Reshaping a minibinder for GreA

The binder in this story covers a patch of the bacterial transcription elongation factor GreA built mostly from strands and loops, where exposed hydrophobic side chains lie among charged ones. It has 67 residues, arranged as two helices joined by a proline-rich loop.

The GreA sequence is: MSNDSMLSQEGFDKLTKELEFLKGPERQRIAENIREAKSHGDLKENAMYHEAKLNQTRLESRIAELERVLMHAQIIDMEHEEGTAHLGSKIVLEDLEWGDKMKIELVGAFEADPINDLISVAAPMGAALLGKRAGEEIEVEAPAGTQKYKILSVD

The starting binder is: SEEEEDELIDRLEEILDFLTPLLFNGRPPDPPPSPAERIIARILMRLFRRLAKIYRALRARRERRRQ

Predicted starting complex, target first:
């Protein structure tokens, strides 16, 4: 079983809604953009057409990816003690080196998106947080070395 | 301008996407990183977080305009 197949029920529902949107309204919108771009003549030098075709490629790639993930999804419902970090937890951390605070959510590997503070339970930071409580300090072994955080709150 | 802002969003996304696997994925290297490499990585992590905040704010602003 790969980490790409592991989803919470909430994560599964979110991805299902995304897939429905992409296959319906978004696919239609992009098809319309392509049709509009074609109306301007020379397709080989038409920047509007080229952009629309790139968007179509990105759309269809995402649809295929979501279909694969959802087809093989294994919904994980983690049993946990109240107040401990688990798949789905929203956690506030303090970076002990810089003093910065951050709020993250623990998700499965497919849902991971550190840019939007969605941290995989399979990644070093997420793994270090599982089972921890507010008030605990953690050390995360990452490619660049040890990072230290304090857990300020858990959902 | 909206065009300049959209370009900035695109550039930030490229930078953040490049940094993401370097900062969040993978195992500690063997041999371990040098002291200089560790300092650089800590700075990049802080920069990543700050750029991500700016990126999210600009994305939210763009989404409000499109609605």
């Amino acid at each position: 079983m790969s980490n790409d197949s592991m989803l919470s029920q909430e994560g599964f529902d979110k991805l299902t809604k995304e897939l429905e949107f992409l296959k319906g309204p978004e696919r239609q919108r992009i098809a319309e953009n392509i049709r509009e771009a074609k109306s301007h003549g020379d397709l080989k030098e038409n920047a509007m057409y080229h952009e629309a075709k790139l968007n179509q490629t990105r759309l269809e790639s995402r649809i295929a990816e979501l279909e694969r993930v959802l087809m093989h999804a294994q919904i994980i419902d983690m049993e946990h003690e109240e107040g401990t970090a688990h798949l789905g937890s929203k956690i506030v951390l303090e970076d002990l080196e810089w003093g910065d605070k951050m709020k993250i959510e623990l998700v499965g590997a497919f849902e991971a998106d550190p840019i939007n503070d969605l941290i995989s339970v399979a990644a070093p930071m997420g793994a270090a947080l599982l089972g921890k409580r507010a008030g605990e300090e953690i050390e995360v072994e990452a490619p660049a070395g040890t990072q230290k955080y304090k857990i300020l709150s858990v959902d | 301008s909206e065009e300049e802002e959209d370009e900035l969003i695109d550039r930030l996304e490229e930078i953040l996407d490049f940094l993401t696997p370097l900062l969040f994925n993978g195992r500690p290297p063997d041999p371990p990183p040098s002291p200089a490499e560790r300092i650089i990585a800590r700075i990049l992590m802080r920069l990543f977080r700050r750029l991500a905040k700016i990126y999210r704010a600009l994305r939210a602003r763009r989404e409000r305009r499109r609605q």

Nothing here is measured in a lab: every structure and every outcome is a computed prediction. Each variant is built on the best design so far, called the baseline, and compared with it.

Is a variant with Pro28Asn and Arg56His an improvement on the start? The binder's loop residue Pro28 rests against GreA's Glu141, while Arg56, in the second helix, hydrogen-bonds to the Ile115 backbone, touches Asn116 and forms a salt bridge with Asp117. No, it is a predicted step backward, with no reliable placement on the target. Histidine is shorter than arginine and mostly uncharged, and asparagine loosens the loop, so either could be responsible.

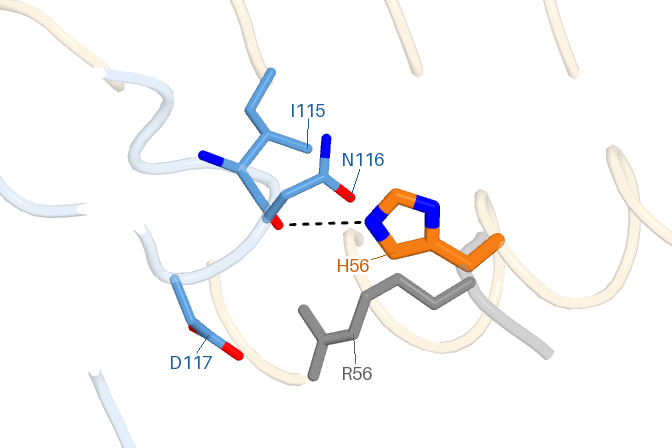
Arg56His beside GreA's Ile115, Asn116 and Asp117, with the old side chain gray, the new one orange and target residues blue. These views use one predicted model apiece and draw its polar contacts as dashes; a bond that most other predictions lack is treated as absent in the text.

Do Leu22His and Ala52Pro make binding tighter or looser? Leu22, in the binder's first helix, grazes GreA's Pro143, and Ala52, in the second, sits against Ile115. Far looser, the prediction says, and the binding position becomes uncertain. Proline breaks helical hydrogen bonding, making it a natural suspect, though the polar histidine may contribute.

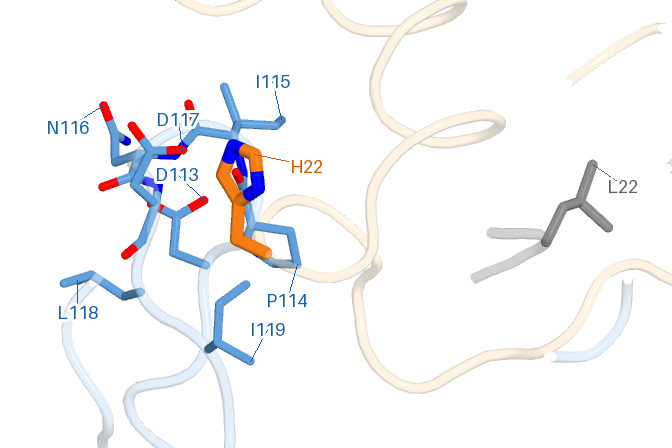
Leu22His, overlaid on the baseline's pose, with GreA's Asp113 through Ile119.

In what direction, if any, do Thr20Ile and Arg38Glu move binding? Thr20, in the first helix, contacts GreA's Pro114, and Arg38, in the second, brushes Ala144 and Gly145. Upward, as modelled, so this becomes the baseline. Ile20 reaches both Pro114 and Ile115, while Glu38 meets Gly145 and hydrogen-bonds to the Thr146 backbone. The binder also gains backbone hydrogen bonds from Leu22 to Ala144 and from Arg42 to Trp98, and its Phe24 reaches Ile119. Isoleucine plausibly suits this greasy spot better than threonine, but the two substitutions share the credit.

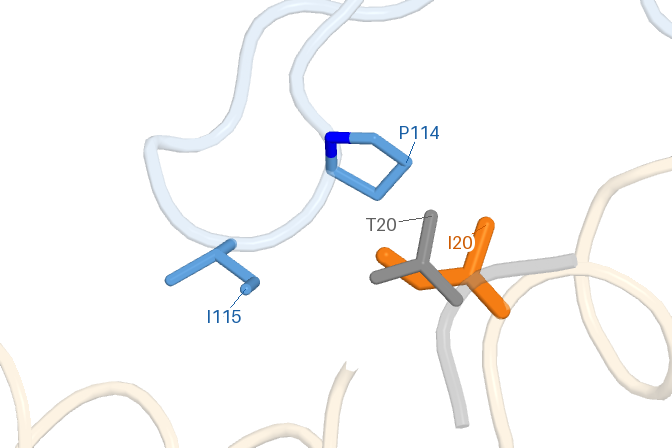
Thr20Ile with GreA's Pro114 and Ile115.

Does combining Glu37Val, Ile43Met and Phe48Asn improve on that? All lie in the second helix: Glu37 skims GreA's Ala144, Ile43 leans on Trp98, and Phe48 covers Pro114 and Ile115. No, it is a large predicted step backward, leaving no trustworthy model of the complex. Replacing an aromatic ring with a small polar amide probably uncovers the hydrophobic patch, although the other changes cannot be cleared.

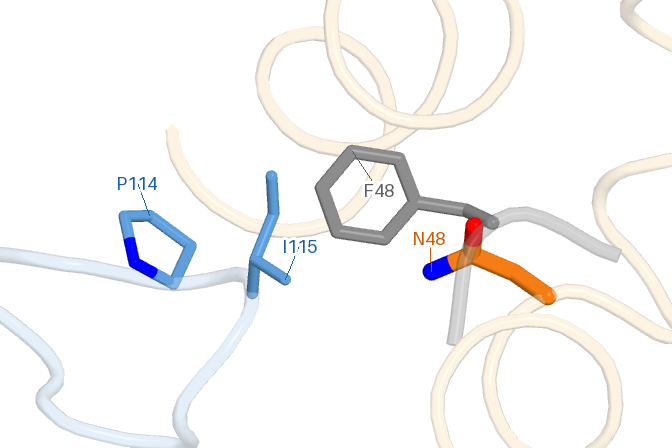
Phe48Asn with GreA's Pro114 and Ile115.

Is the grip tighter or looser with Asp17Ser and Arg46Lys? Asp17, in the first helix, just reaches GreA's Ile115, and Arg46, in the second, lies against Trp98 and pairs with Asp100. It is predicted to be looser. Ser17 makes no lasting contact, Lys46 keeps both of the arginine's partners, and Glu38 loses its hydrogen bond to Thr146. Arginine's flat tip may suit tryptophan better, but the contacts do not settle the cause.

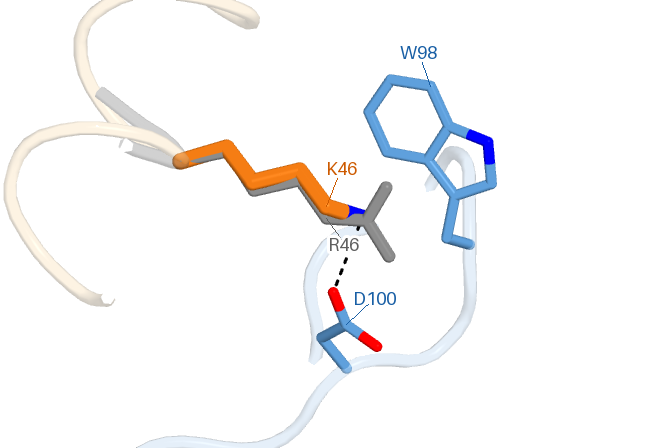
Arg46Lys with GreA's Trp98 and Asp100.

Which way do Asn25Gly and Glu37Ser shift binding? The loop's Asn25 has only a glancing contact with GreA's Pro143, as Glu37 has with Ala144. Upward in the prediction, and both are carried forward. Gly25 lightly meets Pro124 and Glu141 through Pro143, and Ser37 brushes Ala144 and Gly145. Glu38 gains a salt bridge with Lys148, Ala41 reaches Gly145, and Arg42 settles against Trp98. In exchange, the hydrogen bonds to Thr146 and Trp98 go, along with Pro29's contact with Pro143. Smaller side chains may let the binder reseat itself.

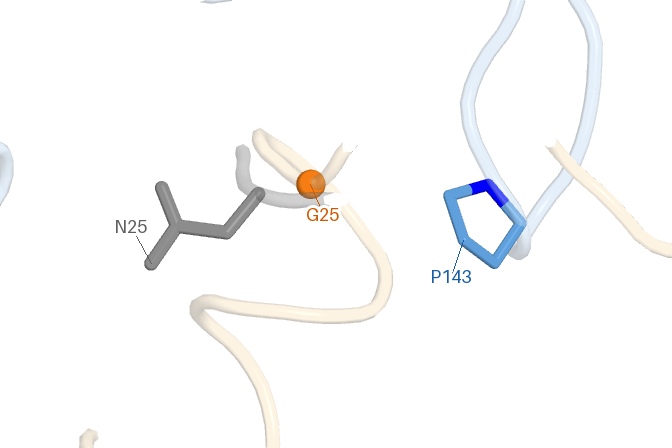
Asn25Gly with GreA's Pro143.

Is a variant carrying Glu14Pro, Pro21Met and Gly26Pro an improvement? In the first helix, Glu14 has no regular target partner and Pro21 grazes GreA's Pro143, while the loop's Gly26 grazes Pro124. Yes, a predicted improvement, and the new baseline. Pro14 stays clear of the target, Met21 still grazes Pro143, and Pro26 lightly touches both target prolines. The gains lie largely elsewhere: the binder's Arg27 now rests on Glu141, Pro28 on Pro143, and Glu38 on Lys148. Proline at 26 may stiffen the loop in a useful shape, though no substitution is tested alone.

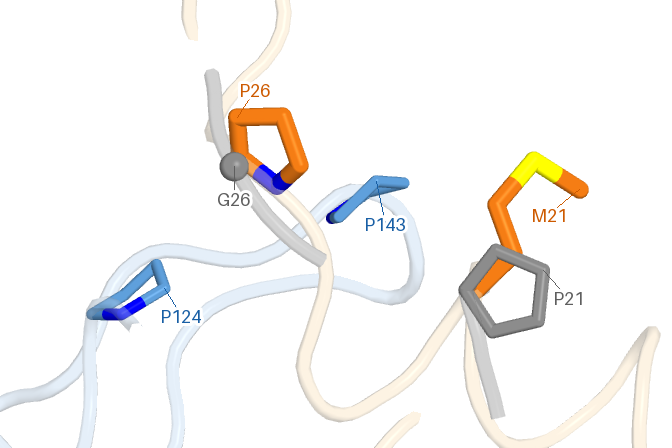
Gly26Pro and Pro21Met with GreA's Pro124 and Pro143.

Do Arg46Leu and Arg49Tyr tighten or loosen binding? Arg46 contacts GreA's Trp98 and forms its salt bridge with Asp100, while Arg49, a helical turn along, hydrogen-bonds to the Lys101 backbone and touches Met102. They loosen it, by prediction. The new side chains keep the packing but lose both polar links. Arg42 picks up a salt bridge with Glu97, and Glu38 comes close to the like-charged Glu139. Hydrophobic contact alone seems insufficient on this acidic stretch.

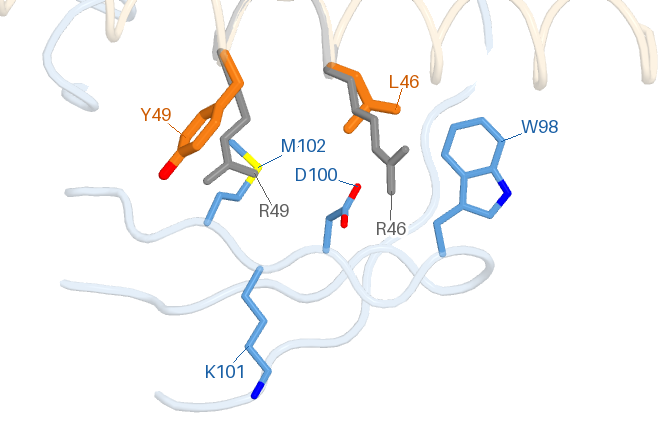
Arg49Tyr and Arg46Leu with GreA's Trp98, Asp100, Lys101 and Met102.

Where does binding go with Gly25Ser and Lys53Ala? Gly25 skims GreA's Pro124 and Glu141 through Pro143, and Lys53, in the second helix, has no consistent target contact. Predicted binding stays put, and the baseline stands. Ser25 keeps the same light contacts, Ala53 makes none, and Pro26 sits more firmly on Pro124. There appears to be room for a small side chain at 25.

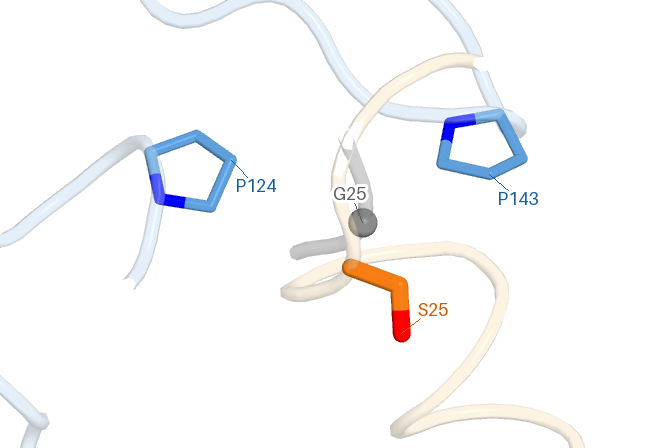
Gly25Ser with GreA's Pro124 and Pro143.

Do Arg27Asp and Pro32Asp improve on the baseline? Both are in the loop, where Arg27 lies against GreA's Glu141 and Pro32 has no stable partner. No, the variant is predicted to be on par, and it is not kept. Asp27 gives up Glu141 and only brushes Ala142 and Pro143, while Asp32 stays off the target. Tolerating a charge reversal suggests that the contact at 27 contributes little.

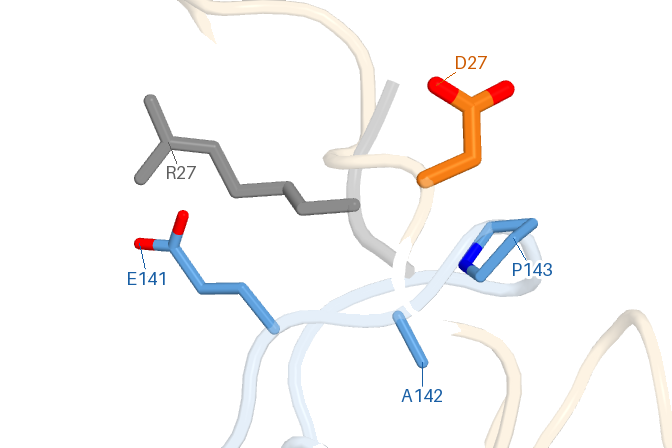
Arg27Asp with GreA's Glu141, Ala142 and Pro143.

Does a variant with Gly25Val and Arg42Val hold more tightly or more loosely? Gly25 has its faint contacts around GreA's Pro143, while Arg42, in the second helix, spans Asp95, Glu97 and Trp98, with a salt bridge to Asp95. More loosely, as computed. Both valines keep the same neighbors, but the salt bridge disappears. Pro26 and Arg27 gain contacts, whereas Pro28 leaves Pro143 and Glu38 leaves Thr146 and Lys148. The lost charge or a branched residue crowding the loop could explain it.

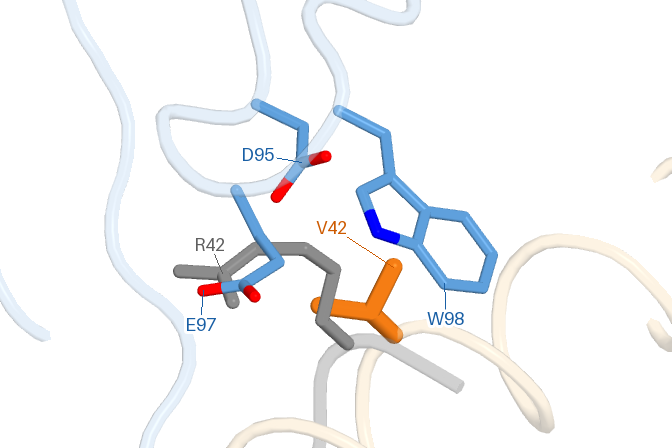
Arg42Val with GreA's Asp95, Glu97 and Trp98.

In what direction do Ile20Phe and Leu23Phe take binding? In the first helix, Ile20 lies across GreA's Pro114 and Ile115, and Leu23 has a backbone hydrogen bond with Gln147. Steeply downward in the prediction, with no dependable docking arrangement. The added rings may be too bulky for a closely fitted helix face.

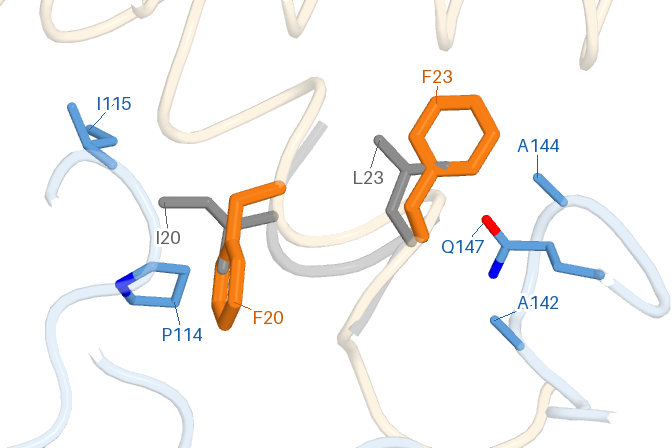
Leu23Phe and Ile20Phe with GreA's Pro114, Ile115, Ala142, Ala144 and Gln147.

Is Gly25Asn with Ile43Arg an improvement? Gly25 lightly borders GreA's Pro124 and Glu141 through Pro143, and Ile43 leans on Trp98. No, it is a predicted step backward. Both new residues keep those contacts and Pro26 presses closer to Pro124, but Arg42 loses its packing with Asp95 and pairs with Glu97. A second positive charge next door may disturb Arg42, or restoring asparagine may undo part of the earlier gain.

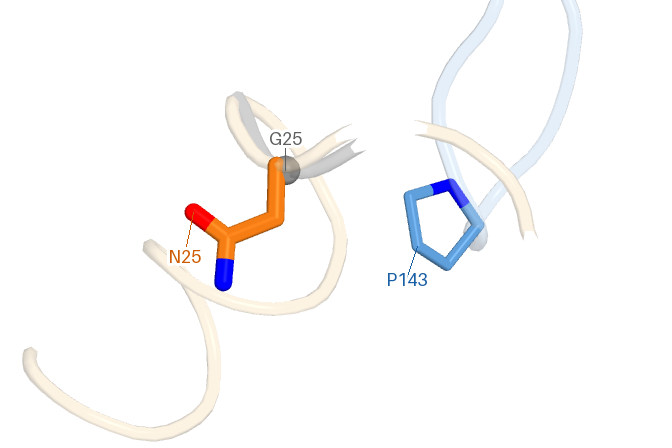
Gly25Asn with GreA's Pro143.

Is binding tighter or looser after Phe24Trp, Arg27His and Glu38Asp? Phe24, ending the first helix, nestles among GreA's Pro114, Ile119 and Met125. Arg27 touches Glu141, and Glu38 contacts Thr146 and forms a salt bridge with Lys148. Looser is the prediction. Trp24 keeps the same partners, His27 adds Ala142, and Asp38 hydrogen-bonds to the Thr146 backbone but loses Lys148. Aspartate is probably too short for that bridge, though the larger ring at 24 could also cost something.

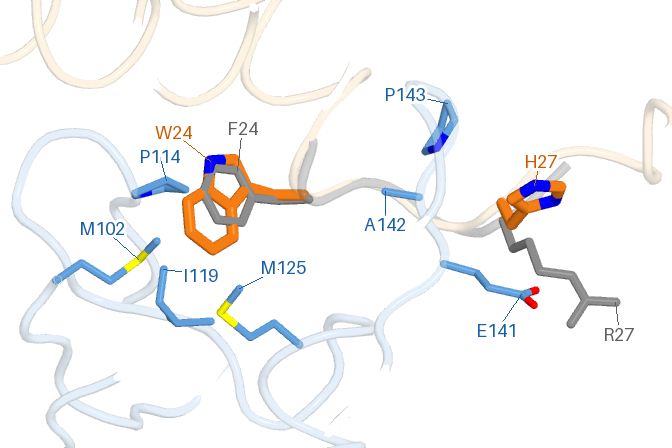
Phe24Trp and Arg27His with GreA's Met102, Pro114, Ile119, Met125 and Glu141 through Pro143.

Which way do Leu16Arg and Leu23Ser push binding? In the first helix, Leu16 rests on GreA's Ile115, and Leu23 has its backbone hydrogen bond with Gln147. Predicted binding falls sharply, and the binder has no well-defined position. Arginine brings charge to a hydrophobic contact, and serine removes most of a nonpolar side chain. Both changes at 23 accompany large losses, hinting that leucine's shape matters, though neither occurs alone.

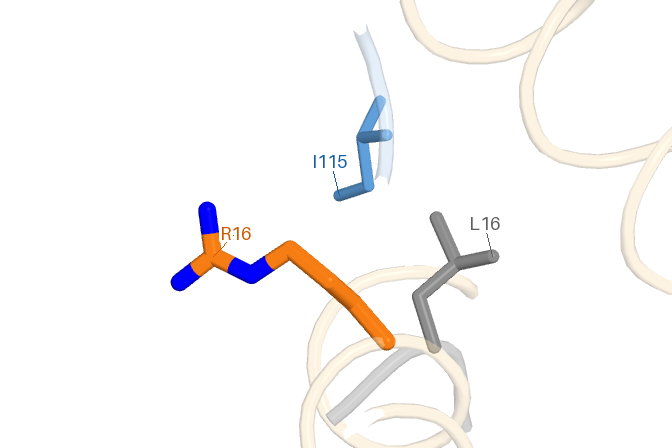
Leu16Arg, overlaid on the baseline's pose, with GreA's Ile115.

Do Ile20Met and Ala52Val make an improvement? Ile20 covers GreA's Pro114 and Ile115, and Ala52 meets Ile115 from the other helix. No, the prediction is a step backward. Both keep their partners and Leu22 gains contact with Ala144, but Glu38 loses its packing against Lys148, as does Arg56 against Asn116. Flexible methionine or bulkier valine may shift the helices out of their snug fit.

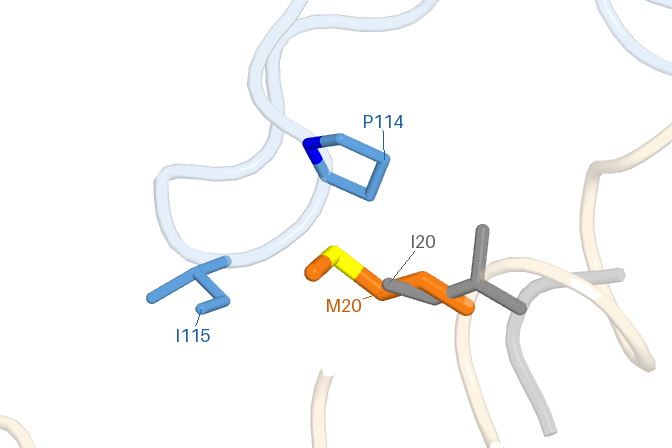
Ile20Met with GreA's Pro114 and Ile115.

The best design overall carries Glu14Pro, Thr20Ile, Pro21Met, Asn25Gly, Gly26Pro, Glu37Ser and Arg38Glu. It is predicted to bind far better than the start, with a confidently modelled interface.

Its sequence is: SEEEEDELIDRLEPILDFLIMLLFGPRPPDPPPSPASEIIARILMRLFRRLAKIYRALRARRERRRQ

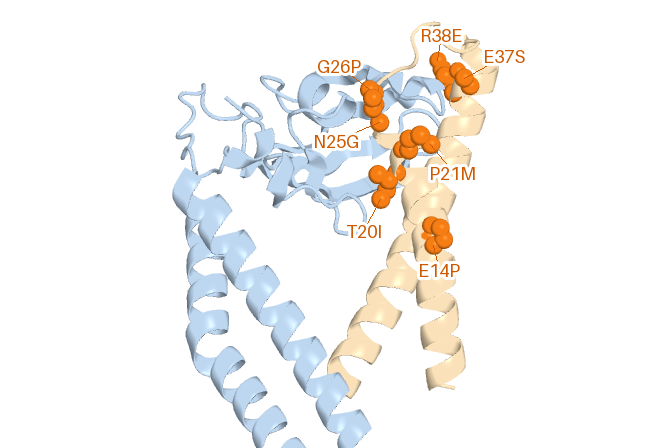
The final complex, with GreA pale blue, the binder pale orange and side chains that differ from the start as orange spheres.

Because the substitutions come in groups, lessons about single positions remain inferences. The predictions favor a fitted hydrophobic surface around GreA's Pro114 and Ile115, supplied by the binder's Leu16, Ile20, Phe48, Ala52 and Tyr55, with Phe24 extending to Ile119 and Met125. Arg56 borders this patch with a hydrogen bond to the Ile115 backbone.

Along GreA's stretch from Asp95 to Met102, they favor arginines at binder positions 42, 46 and 49, with nonpolar Ile43 beside Trp98. Around GreA's Pro143 to Lys148, they favor leucines at 22 and 23, small residues at 25 and 37, and a glutamate at 38 long enough to reach the lysine. Binder positions 27, 32 and 53 appear forgiving. The changes to avoid are polar residues or extra bulk in the hydrophobic patch, proline at 52, and shortening or neutralizing the side chains that form salt bridges.